# Mutating a minibinder against ThiS

The target was ThiS from Desulfosarcina alkanivorans, a small sulfur carrier protein of thiamine biosynthesis.

Target sequence: MPGGVRGGGREAPLYSIGQLPLGAKIQGNGSVEETMDIQLNGRRTSVATGTTIGDLIRAKDLDPTTVVVERNLAIVASADWDRITLQGNDTLEILRFVGGG

Starting minibinder, 89 residues: EIVEFDLPGGVKGRATVLGKNLLLIRLDFAEGADEENPALNYLLFAMQRKSPDEYVVYPQDEKRELFEKNADLAQAAMDAGKEIFAALQ

Modelled complex:
């Protein structure tokens, strides 16, 4: 018996249904976390709303003692990185120097 | 402390003093309004004094080619940086 193994009715939809945005988060009110654009080293970069400078430095696995950060043309000391939440259209410069050399 | 200076070709220079032996130097090009790639409109590098007459510079990793293409301007900015270091002594 030739089975209808061609299984037309059984082929589940095998295509990717969704394109979930990377970085999407569920907020406490159940909505998807928004992202915002900053300029990072002159490049438009999307980050999740609520991201701190400290979060970025950790995500890049950078040694705080070898990094200079400038936000909106003002130096930000490493002690303040976790207190500063990035805002849309911030300009952020991250520069690594090799420890005193 | 921030020290501003003029460079050839209408380029604007700025040094932010990070410490006795460390400056953050920014150059803003006069005619570099590239809206598609704003990173090309300026240079940013650290300048460190290792010893009284020995200096090292650290450009942003992403912009080494731009730094090299503008070596004359970077050198002029470093000369300004040397004067700033001397004033910090």
């Amino acid at each position: 018996m030739p089975g209808g193994v061609r299984g037309g009715g059984r082929e589940a939809p095998l295509y990717s249904i969704g394109q979930l945005p990377l970085g999407a988060k569920i907020q406490g009110n159940g909505s998807v976390e928004e992202t915002m654009d900053i300029q990072l080293n002159g490049r438009r970069t999307s980050v999740a709303t609520g991201t701190t400078i400290g979060d970025l430095i950790r995500a890049k696995d950078l040694d705080p003692t070898t990094v200079v950060v400038e936000r909106n043309l003002a130096i930000v000391a490493s002690a303040d990185w976790d207190r500063i939440t990035l805002q849309g259209n911030d300009t952020l410069e991250i520069l690594r120097f090799v420890g005193g050399g | 402390e921030i020290v501003e200076f003029d460079l050839p070709g209408g380029v604007k220079g700025r040094a932010t003093v990070l410490g006795k032996n460390l400056l953050l130097i920014r150059l803003d090009f006069a005619e570099g309004a590239d809206e598609e790639n704003p990173a090309l409109n300026y240079l940013l590098f650290a300048m460190q004094r290792k010893s009284p007459d020995e200096y090292v510079v650290y450009p942003q990793d992403e912009k080494r080619e731009l730094f090299e293409k503008n070596a004359d301007l970077a050198q002029a900015a470093m000369d300004a940086g040397k004067e700033i270091f001397a004033a910090l002594q």

The site on the target combined a hydrophobic surface (V68, L73, I75, L95, F97 and V98), two acidic side chains (E70 and E93) and a polar stretch from N41 to R43. The binder met it mainly with side chains from its strands, joined by nearby loops and the start of its first helix.

All structures and effects on binding were computed from models, and none was measured. Each trial was compared with the parent sequence, meaning the best design up to that point.

## Trial 1: L24N, A46F, Q60K

L24N, A46F and Q60K were predicted to be very harmful, and the variant could not be placed reliably on the target. In the parent, binder Q60 hydrogen-bonded to target N41 and E93, binder L24 rested against target E70, and binder A46 grazed target L95. Lysine cannot accept hydrogen bonds as glutamine does, and phenylalanine may have crowded the interface, but no single cause was isolated.

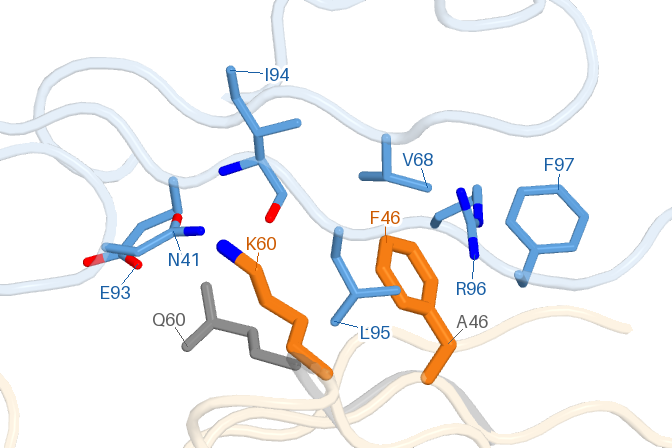
Q60K and A46F are overlaid on the parent's pose near target N41, E93, L95 and F97, with old side chains gray, new ones orange and target residues blue. Throughout, dashed lines are the polar contacts of just the one model drawn; only those that persist from model to model count as bonds in the text.

## Trial 2: G32K, V57I, F67M

G32K, V57I and F67M gave a better predicted binder. None of these positions, in a loop, a strand and a helix respectively, touched the target consistently before or after. Elsewhere, binder Q60 gained a hydrogen bond to the backbone of target I94 and lost its packing against L95. The contacts did not explain the gain, which may have arisen within the binder's own fold. This variant became the parent sequence.

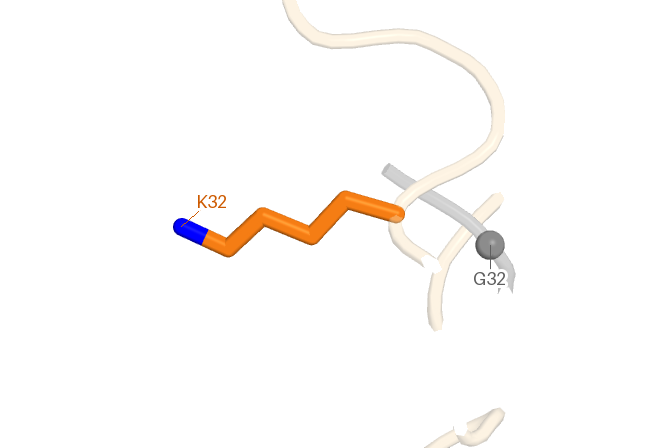
G32K is shown, with no target residue near enough to draw.

## Trial 3: R14T, L18F, Y42F

Together, R14T, L18F and Y42F were computed to be strongly unfavorable, leaving no dependable model of the complex. Binder R14 had formed a salt bridge with target E70, while binder L18 covered target V68 and I75. Binder Y42 had hydrogen-bonded to target E93 and the G42 backbone. Removing both the arginine's charge and the tyrosine's hydroxyl plausibly cost polar anchors on separate strands.

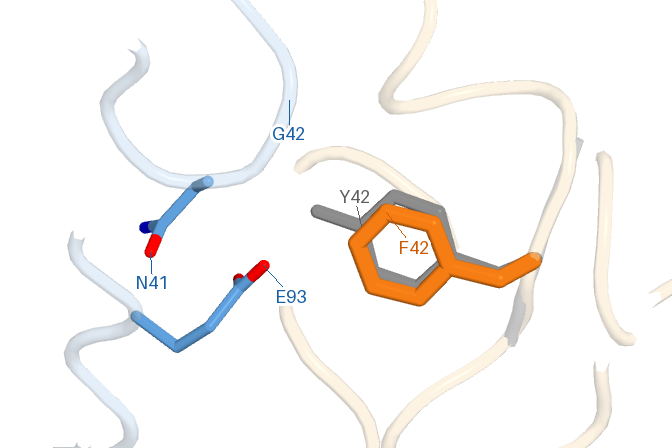
Y42F is overlaid on the parent's pose beside target N41, G42 and E93.

## Trial 4: A39D, Y58T, E62Y

The variant with A39D, Y58T and E62Y was a much poorer predicted binder, with no convincing bound arrangement. Binder A39 and E62 had held the target loop at G42 and N41 respectively, and binder Y58 had lain against target F97 and V98. Threonine was probably too short to replace that ring, although either change facing the loop could also have been responsible.

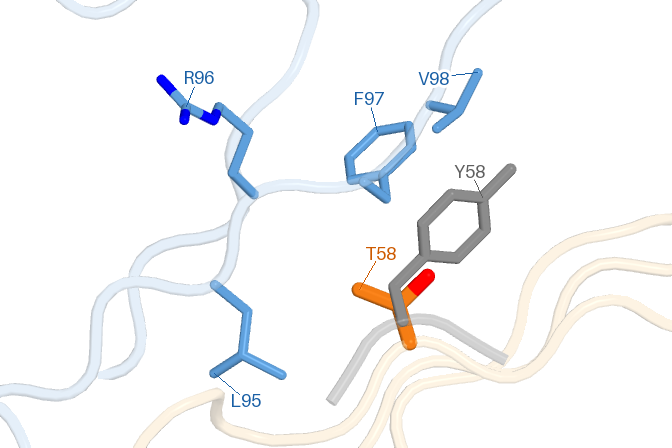
Y58T appears with target L95, R96, F97 and V98.

## Trial 5: G9N, Q48E, Q60N

G9N, Q48E and Q60N were predicted to do considerable harm, and the binder shifted. Binder N60, one methylene shorter than glutamine, lost the hydrogen bonds to target N41, E93 and I94. The salt bridge from binder R26 to target E93 also disappeared. Binder E48 gained contacts with target G99 and G100, apparently too little compensation, while position 9 stayed out of the interface.

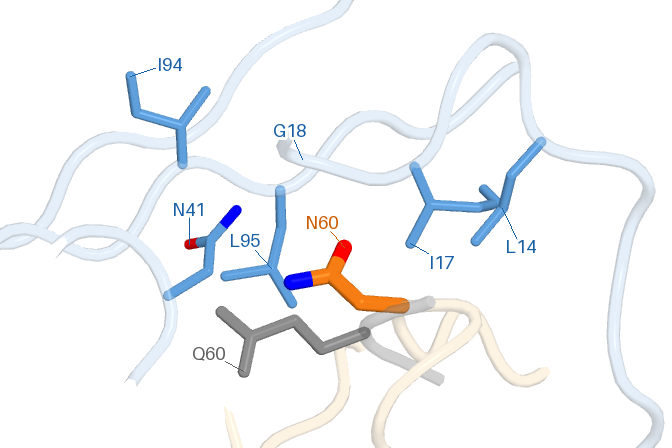
Q60N is shown near target N41, I94 and L95, with the parent overlaid on the new pose.

## Trial 6: R14K, L18E, K63L

The mutations R14K, L18E and K63L were computed to be highly unfavorable, and no trustworthy placement emerged. L18E put a charge where leucine had met target V68 and I75, a likely penalty because burying a carboxylate strips away its water. R14K kept its charge but may not have reached both target E70 and the L73 backbone. Binder K63 had only brushed target N41.

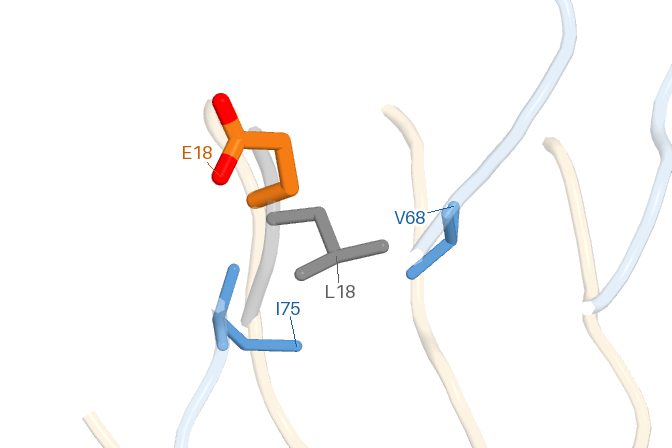
L18E is overlaid on the parent's pose next to target V68 and I75.

## Trial 7: A39L, A46I, Y58F

A39L, A46I and Y58F were predicted to be harmless, with no clear benefit. Binder L39 kept the hydrogen bond to target G42, which ran between backbones. Binder I46 reached target V68, L95 and F97 more fully than alanine had. Binder F58 still lay against target F97 and V98 but lost the hydrogen bond to the V98 backbone. The hydroxyl may have been dispensable, or the added packing may have offset its loss. The parent sequence was retained.

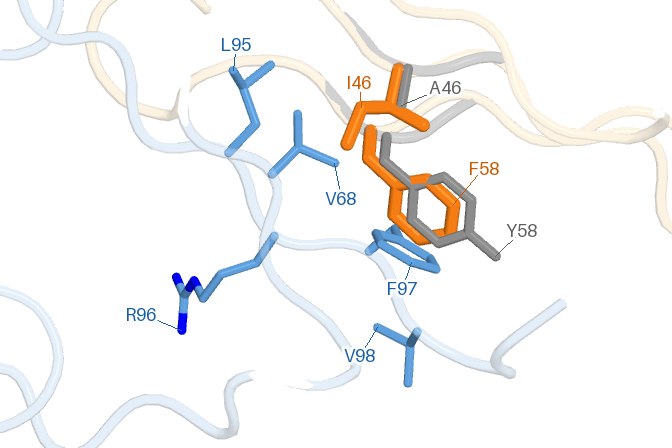
Y58F and A46I are shown with target V68, L95, F97 and V98.

## Trial 8: L22N, Y42W, L44M

Introducing L22N, Y42W and L44M produced a far poorer predicted binder whose position could not be established. Binder L22 had touched target F97, and binder L44 had touched target E93 and L95. Asparagine is a poor substitute in hydrophobic packing, and the bulkier tryptophan probably could not reproduce the hydrogen bonds of binder Y42.

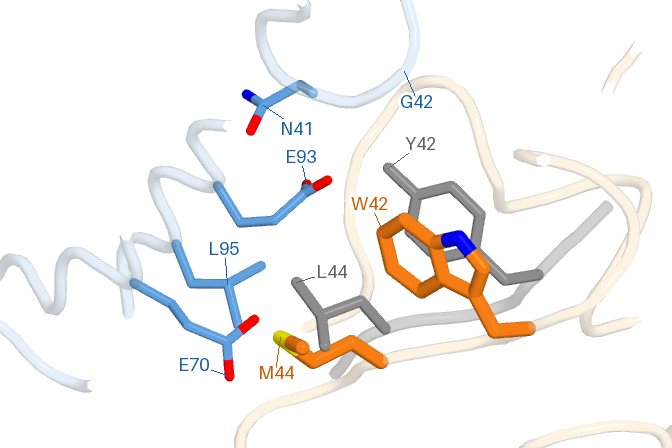
Y42W and L44M appear among target N41, G42, E70, E93 and L95.

## Trial 9: L18V, Y42L, A46G

L18V, Y42L and A46G were predicted to be severely harmful, and the modelling found no reliable complex. All three shrank side chains on the binder's strands. Valine had less reach toward target V68 and I75, and leucine had no hydroxyl for target G42 and E93. Glycine may also have loosened the strand facing target L95 and F97.

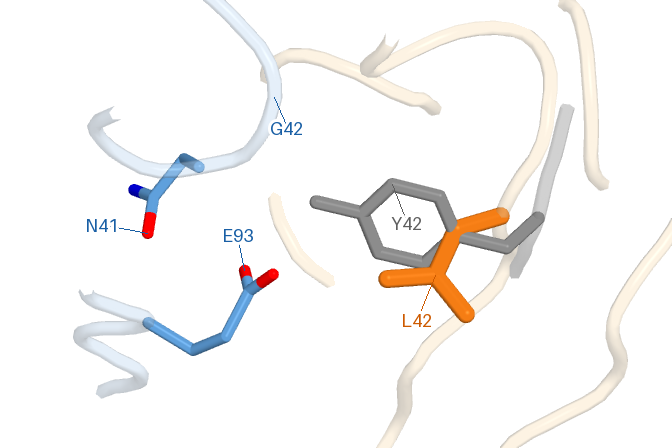
Y42L is overlaid on the parent's pose near target N41, G42 and E93.

## Trial 10: F45W, Y58M, K63H

The combination of F45W, Y58M and K63H was computed to be very unfavorable. Binder M58 lay against target R96, leaving the F97 and V98 surface that tyrosine had covered. Binder W45 still only skimmed target L95, and H63 made no lasting contact. Despite some new contacts elsewhere, binder R26, Q60 and E62 lost polar links to target E93, I94 and N41 respectively. Alongside trial 7, this suggested that an aromatic ring suited position 58.

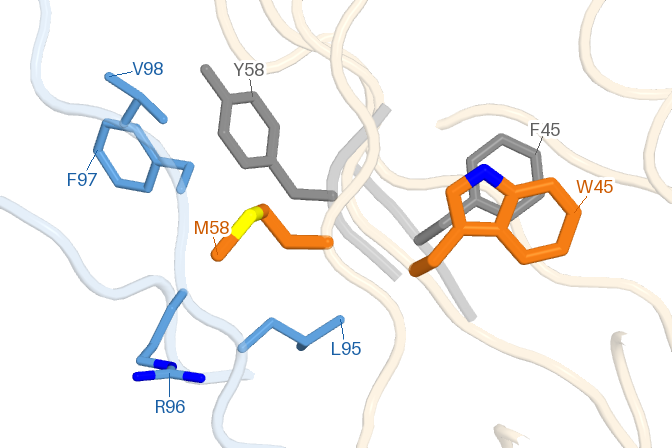
Y58M and F45W are shown with target L95, R96, F97 and V98.

## Trial 11: A39S, A46S, E62S

With A39S, A46S and E62S, the design was a much poorer predicted binder and had no well-defined placement. Serine was probably too short to preserve the hydrogen bond from binder E62 to target N41, and at position 46 it set a polar group beside target L95 and F97. Binder position 39 had bonded through its backbone, so the part played by A39S was less evident.

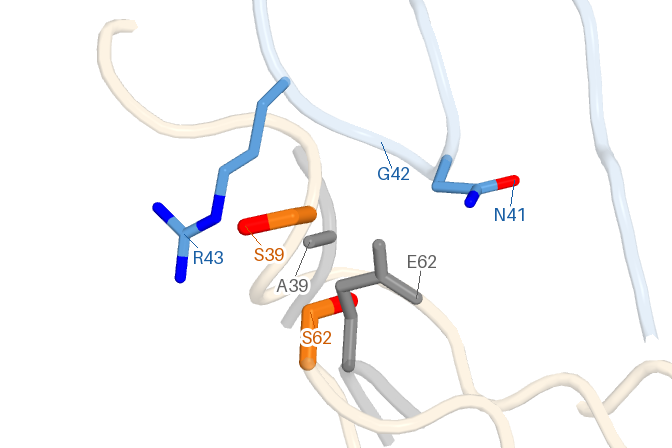
A39S and E62S appear beside target N41, G42 and R43.

## Trial 12: L22Y, Q48S, P59F

L22Y, Q48S and P59F were predicted to be very harmful, and the binder moved on the target. Replacing proline freed a backbone NH, and binder F59 formed a backbone hydrogen bond with target R96 while touching V98. However, binder Y22 lost leucine's contact with target F97, and S48 had no stable partner. Binder R14, T16 and L18 also lost contacts with target L73, I75 and V68 respectively. The local gain apparently came at the expense of another strand's grip.

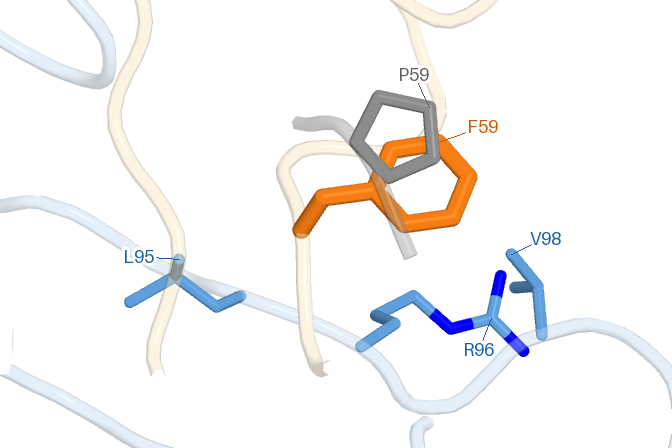
P59F is shown with target L95, R96 and V98.

## Trial 13: N37D, E65K, A80R

N37D, E65K and A80R were predicted to be helpful. Binder N37, in a loop, had only grazed target G42, whereas D37 formed a salt bridge with target R43. Binder A39 also came to rest against R43, and binder Q60 regained contact with target L95. Helical positions 65 and 80 had no consistent target contact before or after. The new charge pair was the likeliest explanation, though N37D was never tested alone. All three mutations entered the parent sequence.

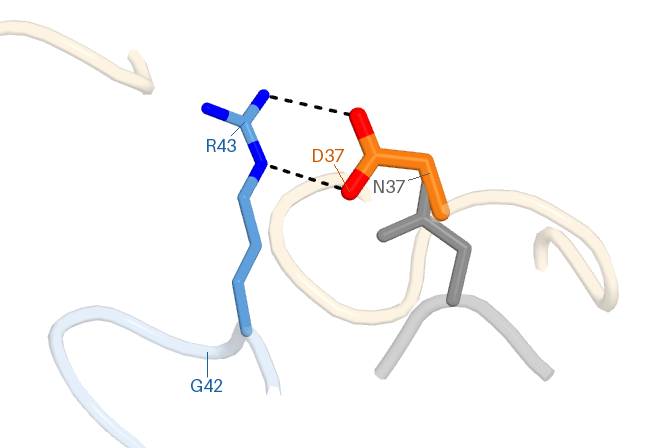
N37D appears beside target G42 and R43.

## Trial 14: Q48N, Y58F, Q60L

Q48N, Y58F and Q60L made a far poorer predicted binder, for which no credible pose was found. Leucine's side chain could not replace the hydrogen bonds from binder Q60 to target N41, E93 and the I94 backbone. Binder Q48 had only brushed target G99, and Y58F had been tolerated with other mutations in trial 7, so Q60L was the most plausible cause.

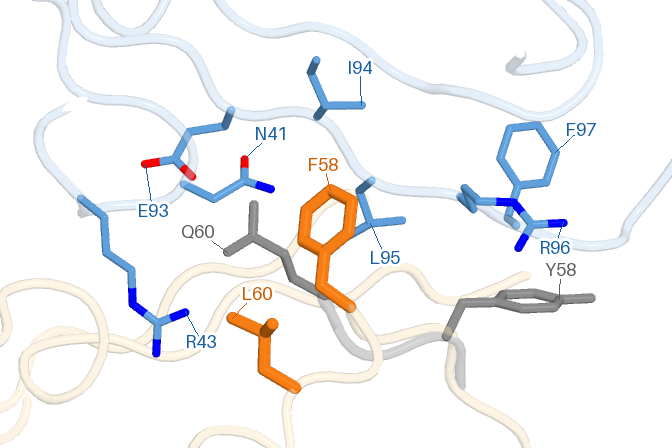
Y58F and Q60L are overlaid on the parent's pose near target N41, E93, I94, L95 and F97.

## Trial 15: R14L, L18F, R26H

As a set, R14L, L18F and R26H were computed to be strongly unfavorable, and the pose changed. Binder L14 lost the hydrogen bond to the backbone of target L73, and binder H26 lost the salt bridge to target E93. Binder F18 touched target I75 but no longer V68. Both arginines seemed to supply a long polar reach that their replacements lacked.

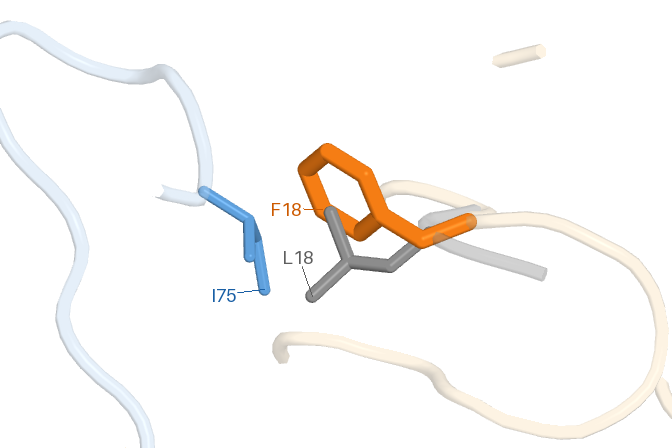
L18F is shown beside target I75, with the parent overlaid on the new pose.

## Trial 16: Q60N, E62Y, A76K

Q60N, E62Y and A76K were predicted to be highly harmful. Unlike in trial 5, binder N60 kept hydrogen bonds to target N41, E93 and I94, although it lost glutamine's packing against N41 and L95. Binder Y62 exchanged a hydrogen bond to target N41 for one to E93, and position 76 stayed out of the interface. The binder shifted, losing its salt bridges to target E93 and R43 and its backbone bond to G42, while binder R26 paired with target E70. Keeping local bonds apparently did not make up for disturbing the wider network.

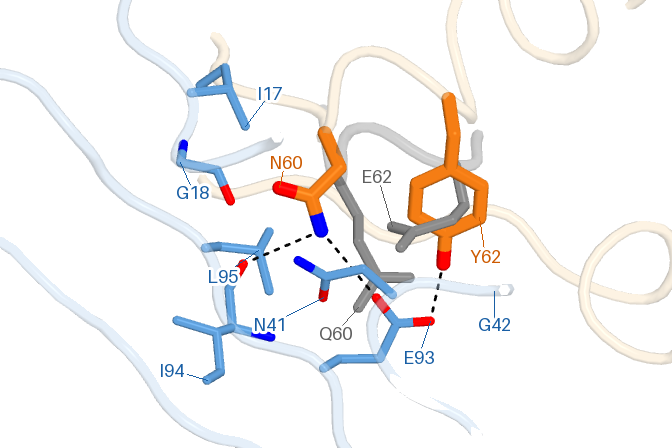
Q60N and E62Y appear near target N41, G42, E93 and I94, with the parent overlaid on the new pose.

## The final design

The best design came from trial 13 and carried G32K, N37D, V57I, E65K, F67M and A80R. It was a better predicted binder than the starting design, and its interface was modelled with confidence.

Final sequence: EIVEFDLPGGVKGRATVLGKNLLLIRLDFAEKADEEDPALNYLLFAMQRKSPDEYVIYPQDEKRKLMEKNADLAQAAMDRGKEIFAALQ

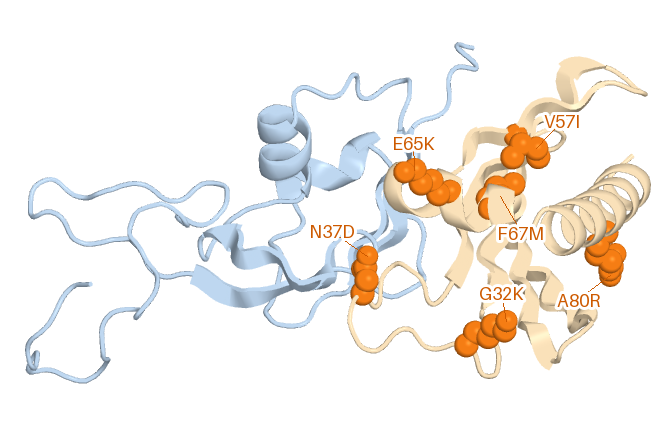
The final complex is shown with the target pale blue, the binder pale orange and the side chains that differ from the start as orange spheres.

## What the predictions favored

Because mutations came in groups, the preferences at single positions remained inferences. At the polar end of the site, the predictions favored binder Q60 linking target N41, E93 and I94, and binder Y42 bridging target G42 and E93. Binder E62 held target N41, and the backbone at binder position 39 paired with target G42. Complementary charges completed this network, with binder D37 opposite target R43 and binder R26 opposite target E93.

Across the hydrophobic surface, they favored leucines at binder positions 18, 22 and 44, T16 against target I75, and an aromatic ring at position 58 against target F97 and V98. Binder R14 secured the backbone of target L73. Larger aliphatic side chains appeared tolerable at binder positions 39 and 46.

The predictions disfavored variants that replaced binder Q60, Y42, E62 or either interface arginine, removed the ring at position 58, or set polar groups against the hydrophobic surface. They also disfavored new contacts that came with a shift of the binder away from its established ones.